# A nanobody against the strands of an ASCH domain-containing protein

The nanobody covered a surface of its target, an ASCH domain-containing protein, made mostly of β-strands and adjoining loops. Every structure and every verdict on binding described here came from computation rather than measurement.

Target sequence: MSYFYDTFMGYRRKQWLRSIHAIEVQTGGSWHRGVINKKLVEGDTLVIYATFPTLDSVACTIDASRLIDTRGEVAAYQQRTINKVEGQGTMIKLSIPIYEVTA

Starting nanobody: QVQLVESGGGLVQAGGSLRLSCAASGSLSSYEVMGWYRQAPGKERELVAAIFIGDGSTYYADSVKGRFTISRDNAKNTVYLQMNSLKPEDTAVYYCAAILSDDTLDYWGQGTQVTVSS

This is the structural model for those sequences.
């Protein structure tokens, strides 16, 4: 049914993951750069974990996340609503499934 | 609910070692990530080490790489932070933290004081 072999798709997912340089989150109209703690491929899904030390000491609502590629361009954007309290650390997990869609 | 209890803090001379323990309520398999934060006076809370429960991989802040080791004991539902070659700069309150699967909320303990004297 699939056009591409699983091993080919697996290498593409790793290649996509390597192209991600940074993750940022938006709160109060401003973007904050995170620290990527882990990134991996699980099955058909790219998984990225990141923490945001500059936000750990403040209460805020995170409205969006975005990925920055190795060229410095915005690669992806996602609206979110994460309400964090003062003094709470937040680790954001991004799960991005990448798979072939066929008829 | 999630309960995290830290222990093992104290006063130690520079170059010494301490092992922190974090006992978690319930099974560790309920968590996606467990880790240790620290906060020194006047500083932001910093993630120093984390263990990803599903595959056992780890993360360390650059300031502690090679000196600190995070590990787990699933039978005791406990995560450890072995701190070697301690420096006065490691003086802080250390907090155990945990994240449940499919959640971004940190659960944390009350903290344990580590003081490193020269």

Residues are numbered sequentially along each chain, not by an antibody scheme. The nanobody's CDR2 loop lay over target Asn37 and Lys38, CDR1 over Tyr49, Met91 and Lys93, and CDR3 along the stretch from Gln88 to Met91. Each design mutated the current lead, initially the starting nanobody, and was compared with it.

## Where the three loops meet the target

The first design, S57A+L105D+D106T, changed a CDR2 serine hydrogen-bonded to target Lys38 and two CDR3 residues resting on target Gln88 and Gly89. Predicted binding was much weaker, and no reliable complex emerged. Losing both a hydroxyl and a nonpolar side chain may have been responsible.

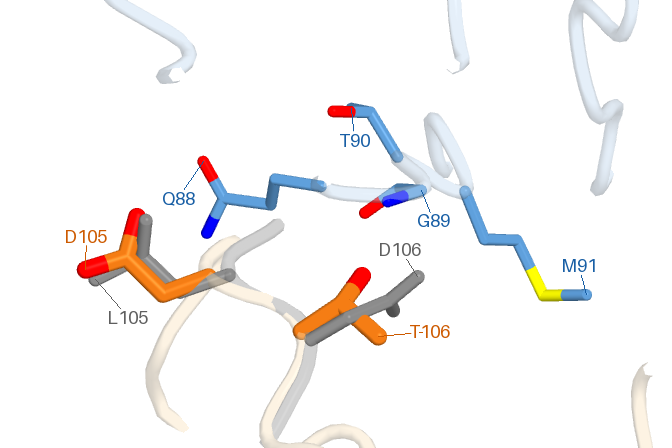
D106T and L105D overlaid on the starting pose near target Gln88 to Met91, with old side chains gray, new ones orange and target residues blue. Here and below, any dashes link polar atoms that lie close in one sampled model; the text counts only contacts that most of the models share.

In E32M+T104N+L105T, the outgoing CDR1 glutamate had hydrogen-bonded to target Tyr49 and formed a salt bridge with Lys93. Binder Thr104 had only grazed the target, while Leu105 lay against target Gln88. The combination was expected to hurt badly. Its placement was uncertain, but methionine could not have kept the salt bridge.

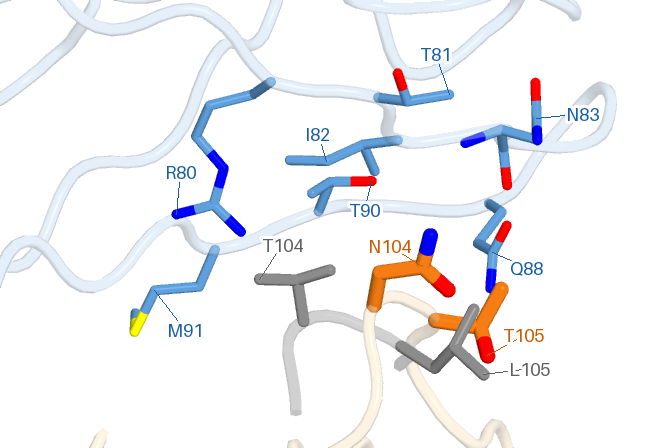
T104N and L105T overlaid on the starting pose near target Ile82, Gln88 and Met91.

V33I+S57P+Y59H altered a CDR1 valine touching target Tyr49 and Met91, the serine bonded to target Lys38, and a CDR2 tyrosine against target Asn37. It was predicted to be highly damaging and gave no dependable structure. Proline lacks serine's hydroxyl and restricts the backbone, either of which could have unsettled CDR2.

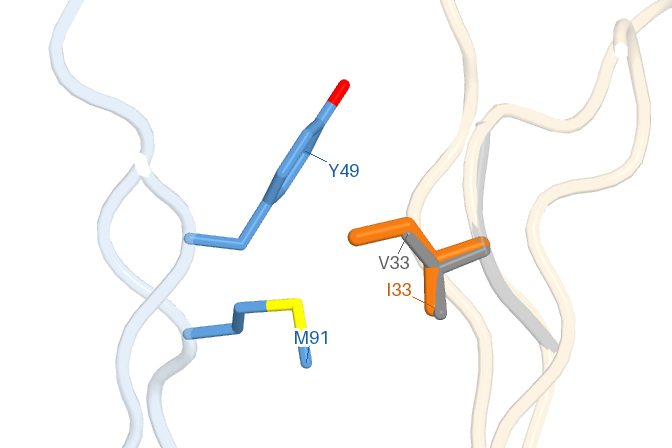
V33I overlaid on the starting pose beside target Tyr49 and Met91.

S57D+L105I+D106L revisited the residues facing target Lys38, Gln88 and Gly89. Predicted binding was stronger, and this design became the current lead. Binder Asp57 formed a salt bridge with Lys38, and Ile105 stayed against Gln88. Binder Leu106 covered target Gly89 and Thr90 and made a backbone hydrogen bond with Gly89. Charge pairing and closer association with the strand probably contributed, though their shares could not be separated.

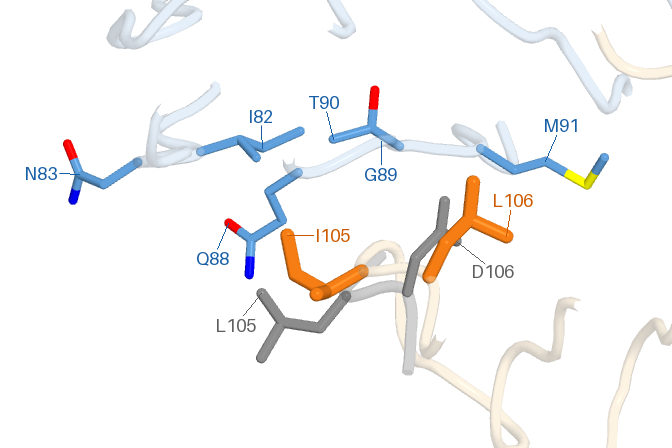
D106L and L105I beside target Gln88, Gly89 and Thr90.

Next, V33I+D57S+I99V changed the valine on target Tyr49 and Met91, the aspartate paired with Lys38, and a CDR3 isoleucine on Met91. It was predicted to weaken binding. Both nonpolar positions kept their partners, and a few contacts appeared elsewhere, but binder Ser57 offered only a hydrogen bond. The missing salt bridge was a plausible cause.

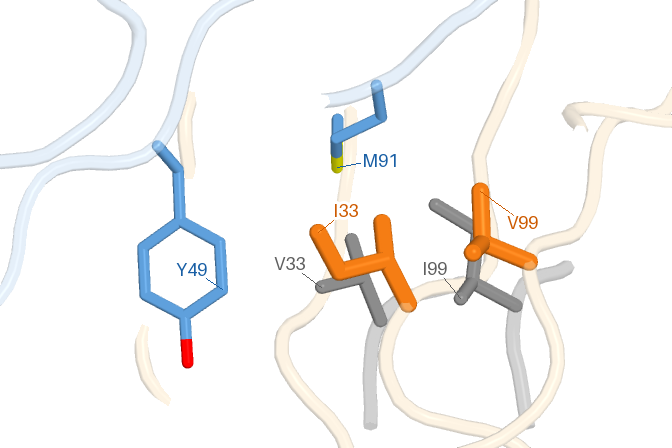
V33I and I99V beside target Tyr49 and Met91.

## The two flanks of the interface

D55R+L100E+I105H replaced a CDR2 aspartate also paired with target Lys38, a CDR3 leucine with no lasting contact, and the isoleucine on target Gln88. The set was predicted to be advantageous, and all three mutations were carried forward. Binder Arg55 reached target Leu40 and hydrogen-bonded to Tyr49, His105 hydrogen-bonded to Gln88, and Glu100 remained unengaged. Binder Leu47 also met target Asn37, while the backbone of binder Thr58 bonded to Lys38. The wider footprint may explain the gain.

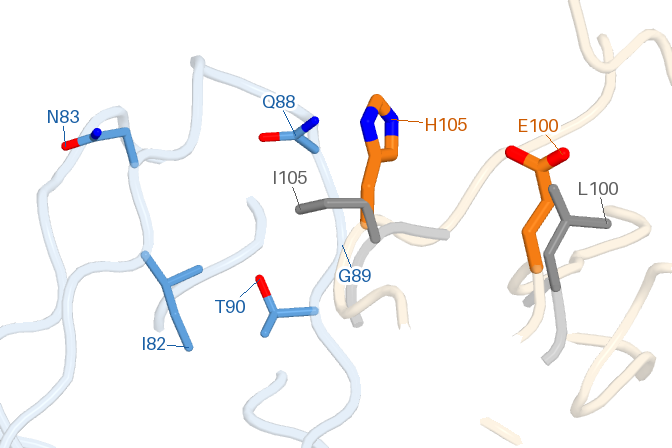
I105H and L100E, with target Ile82, Gln88 and Gly89 in view.

In this lead, binder Ile99 only brushed target Met91, Thr104 lay on Ile82 with its backbone bonded to Met91, and His105 bonded to Gln88. I99V+T104D+H105I was expected to help and became the current lead. Binder Val99 settled against Met91, Asp104 kept the threonine's contacts, and Ile105 spanned target Lys84 and Gln88. Binder Arg55 now reached target Glu42, although it also approached the like-charged Lys93. Closer packing seemed to outweigh the lost hydrogen bond.

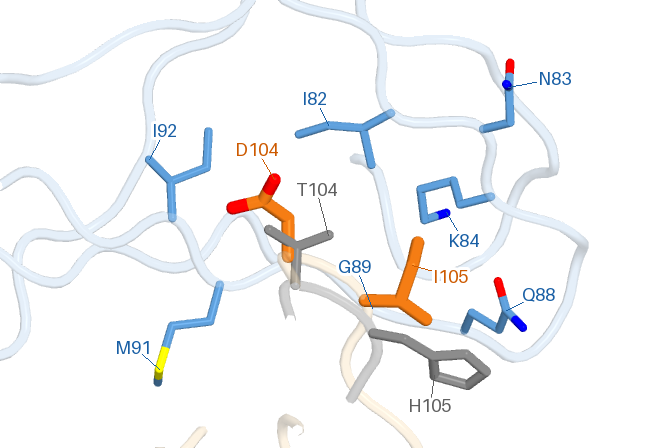
T104D and H105I near target Ile82, Lys84, Gln88 and Met91.

D57N+D104N+Y107P neutralized the aspartates at target Lys38 and Ile82 and replaced a CDR3 tyrosine that skimmed Gln88. Predicted binding fell sharply, with no trustworthy arrangement of the chains. Asparagine could not sustain the salt bridge, and proline may have distorted CDR3.

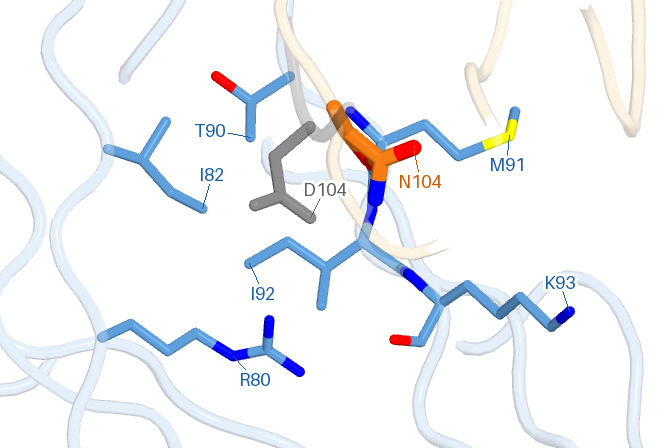
D104N near target Arg80, Ile82 and Met91.

## The surface around target Tyr49 and Met91

E32S+F52T+D104N changed the glutamate bonded to target Tyr49 and Lys93, a CDR2 phenylalanine on Lys38 and Tyr49, and the aspartate on Ile82. These mutations were expected to hurt. Binder Ser32 merely grazed Met91, Thr52 retained only Tyr49, and Arg55 lost Leu40 and Tyr49. Since binder Asn104 kept its contacts and added a hydrogen bond to the Met91 backbone, the two shortened side chains were likelier causes.

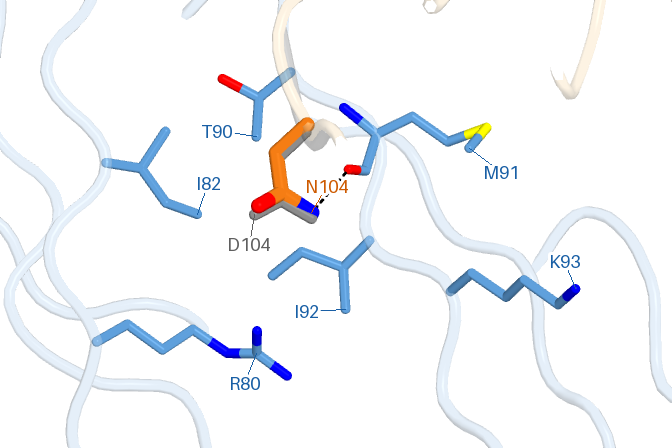
D104N beside target Ile82, Met91 and Ile92.

D57A+D103R+I105E replaced the salt-bridge partner of target Lys38, a CDR3 aspartate at the fringe of Met91, and the isoleucine across Lys84 and Gln88. The result was predicted to be severely damaging. No credible complex was obtained, so the loss of an ion pair and of nonpolar packing remained only a possible explanation.

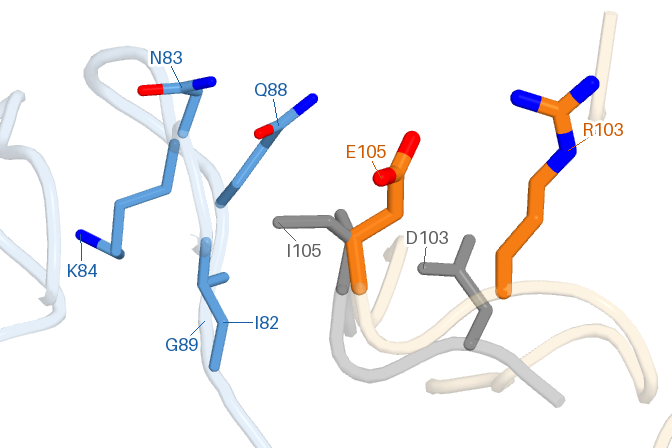
I105E and D103R overlaid on the lead's pose near target Ile82, Lys84 and Gln88.

With V33I+D104W+L106I, the affected residues were those on target Tyr49 and Met91, on Ile82, and along Gly89 and Thr90. Predicted binding was far weaker. Binder Trp104 reached target Arg80 and Ile92, Ile106 added Met91, and Ile33 kept its partners, but Glu32 no longer lay against Tyr49. The extra bulk may have shifted the fit, though the contacts did not explain so large a loss.

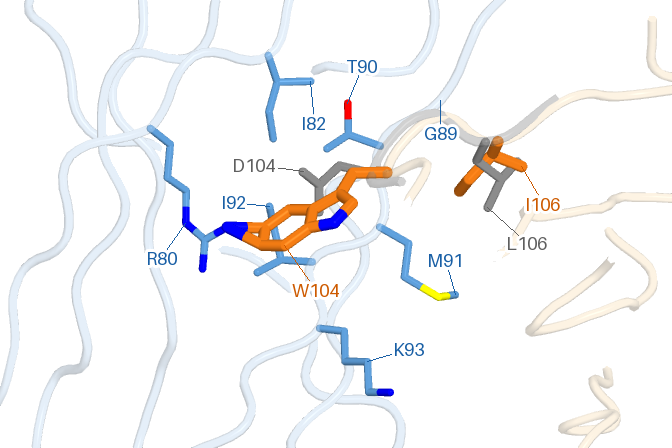
D104W and L106I near target Arg80, Ile82, Gly89 and Met91.

R55K+V99I+L106T exchanged the arginine across target Leu40, Glu42 and Tyr49, the valine on Met91, and the leucine along Gly89 and Thr90. It was predicted to weaken binding greatly and yielded no reliable pose. Binder position 99 had held isoleucine in earlier leads, so suspicion fell more on Thr106, a smaller, polar residue also present in the first design.

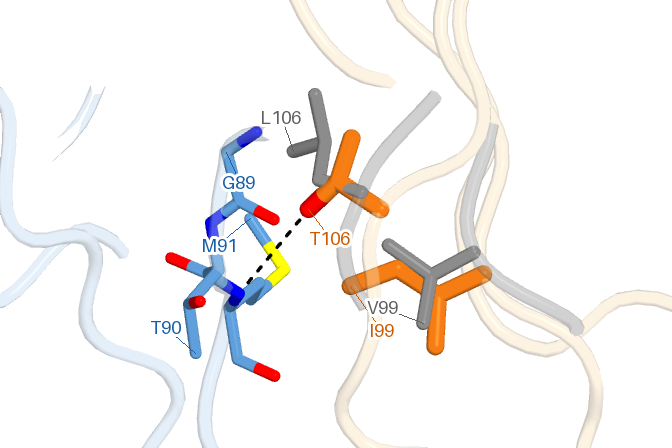
L106T and V99I overlaid on the lead's pose near target Gly89, Thr90 and Met91.

## The patch from target Lys38 to Glu42

V33I+R55D+D104Y changed that same arginine, the valine on target Tyr49 and Met91, and the aspartate on Ile82. Much weaker binding was predicted. Binder Asp55 paired with Lys38 but gave up Leu40 and Tyr49 and sat near the negative Glu42, while Thr58 lost its backbone bond. These costs apparently exceeded any benefit from binder Tyr104 hydrogen-bonding to target Arg80. Binder Ile33 again kept the valine's partners.

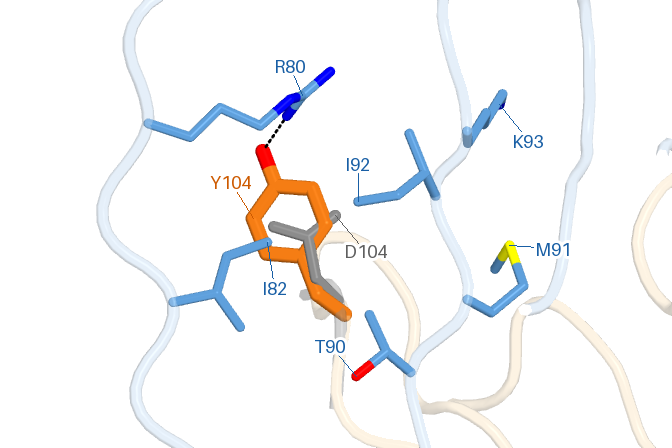
D104Y near target Arg80, Ile82 and Ile92.

F52Y+R55K+D104N involved the phenylalanine on target Lys38 and Tyr49, the arginine reaching Glu42, and the aspartate on Ile82. It was predicted to be tolerated, with binding about unchanged, so the current lead stood. Binder Tyr52 and Asn104 preserved their predecessors' contacts. Binder Lys55 kept the arginine's partners, added target Val47 and formed a salt bridge with Glu42, although Val33 lost Tyr49. Conserving shape and positive charge probably sufficed, suggesting that neither Lys55 nor Asn104 alone explained the earlier losses.

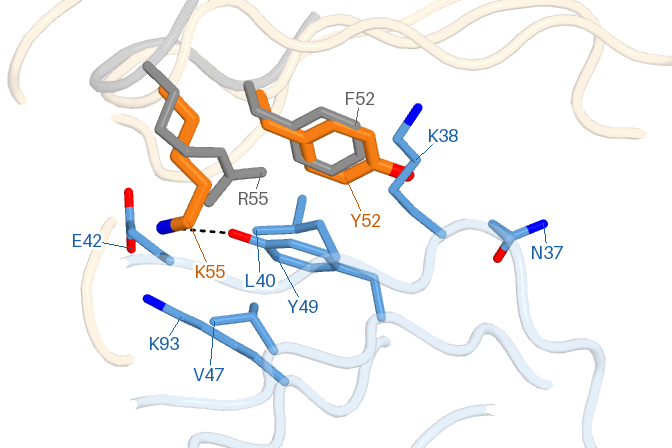
R55K and F52Y near target Lys38, Leu40, Glu42 and Tyr49.

## The CDR3 edge from target Ile82 to Met91

Y59N+I105Y+L106M replaced the tyrosine on target Asn37, the isoleucine on Lys84 and Gln88, and the leucine on Gly89 and Thr90. It was expected to hurt considerably. Binder Asn59 and Tyr105 bonded to the backbones of target Asn37 and Asn83, respectively, while Met106 traded Thr90 for Met91. However, binder Leu47 left Asn37 and Arg55 left Glu42, so the local gains may have come at the expense of the opposite flank.

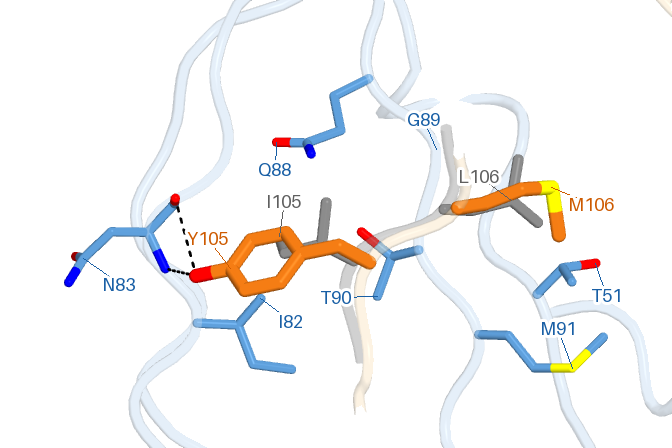
I105Y and L106M near target Asn83, Gln88, Gly89 and Met91.

In R55D+I105N+L106I, the same CDR3 pair changed along with the arginine on target Leu40, Glu42 and Tyr49. Predicted binding was weaker. Binder Asp55 engaged only Lys38 and Asn105 only Gln88, although Ile106 added Met91. Packing by binder Glu32, Val33 and Leu47 also diminished. Reduced coverage was the likely reason.

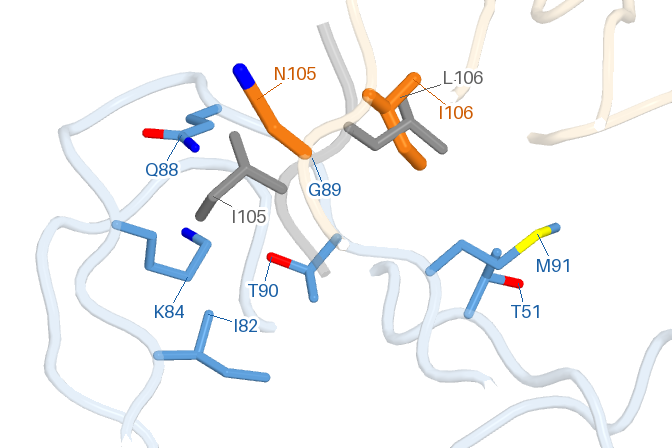
L106I and I105N near target Lys84, Gln88, Gly89 and Met91.

V33I+V99Y+I105V altered both valines touching target Met91 and the isoleucine spanning Lys84 and Gln88. The combination was predicted to be strongly damaging. Binder Ile33 kept its contacts and Tyr99 reached target Lys93, but Val105 lost Lys84 and Arg55 lost Tyr49. Enlarging two residues over Met91 may have crowded the centre of the interface.

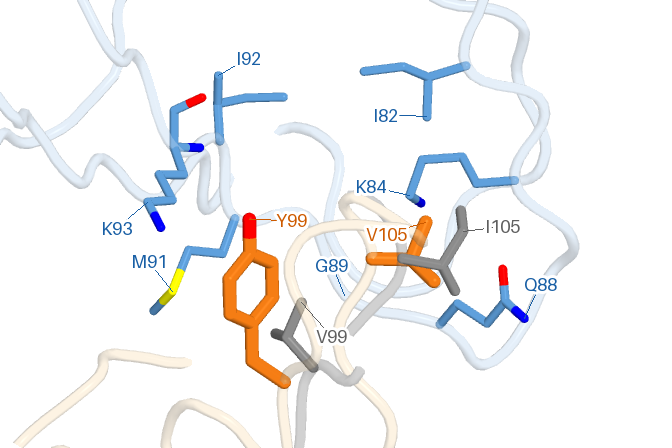
I105V and V99Y near target Lys84, Gln88, Met91 and Lys93.

F52G+D103N+I105L removed the ring on target Lys38 and Tyr49 and changed the aspartate skimming Met91 and the isoleucine on Lys84 and Gln88. It was predicted to weaken binding substantially. Binder Leu105 gained target Ile82 and Asn83, but Asn103 had no stable partner and Gly52 scarcely reached the surface. Binder Glu32 lost its bonds to Tyr49 and Lys93, suggesting that the phenylalanine had supported this central arrangement.

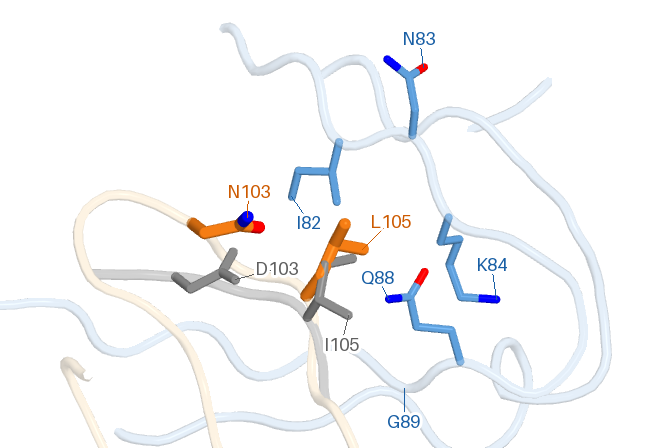
I105L and D103N near target Ile82, Asn83, Lys84 and Gln88.

## What the target surface asks of a binder

The best design overall was the lead established by I99V+T104D+H105I. It differed from the start by D55R+S57D+I99V+L100E+T104D+L105I+D106L, had a confidently modelled interface, and was predicted to bind far more strongly.

Final nanobody: QVQLVESGGGLVQAGGSLRLSCAASGSLSSYEVMGWYRQAPGKERELVAAIFIGRGDTYYADSVKGRFTISRDNAKNTVYLQMNSLKPEDTAVYYCAAVESDDDILYWGQGTQVTVSS

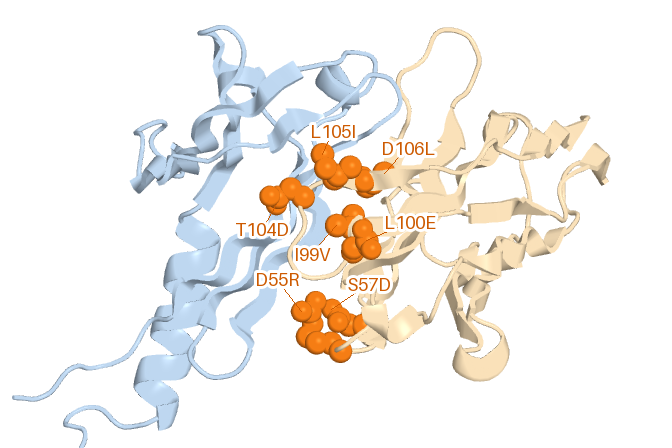
The whole final complex, with the target pale blue, the nanobody pale orange and side chains that differ from the start as orange spheres.

Because mutations always came in groups, the preferences at individual positions are inferences. At the centre, the predictions favored binder Glu32 against target Tyr49 and Lys93, an aromatic ring at binder position 52, and compact valines at 33 and 99 over target Met91. On the CDR2 flank, they favored Asp57 opposite target Lys38, Tyr59 on Asn37, and a long positive side chain at binder position 55, arginine or lysine, across target Leu40, Glu42 and Tyr49.

Along CDR3, they favored backbone hydrogen bonds from binder positions 104 and 106 to target Met91 and Gly89. A small polar residue such as aspartate or asparagine suited position 104, isoleucine suited 105, and leucine suited 106.

The predictions argued against shortening binder residues 32 or 52, removing the charge at 57, returning to aspartate at 55, putting threonine at 106, or placing large rings at 99 or 104. Every design containing Ile33 also had weaker predicted binding. Extra contacts at one position were a poor guide when established ones elsewhere disappeared.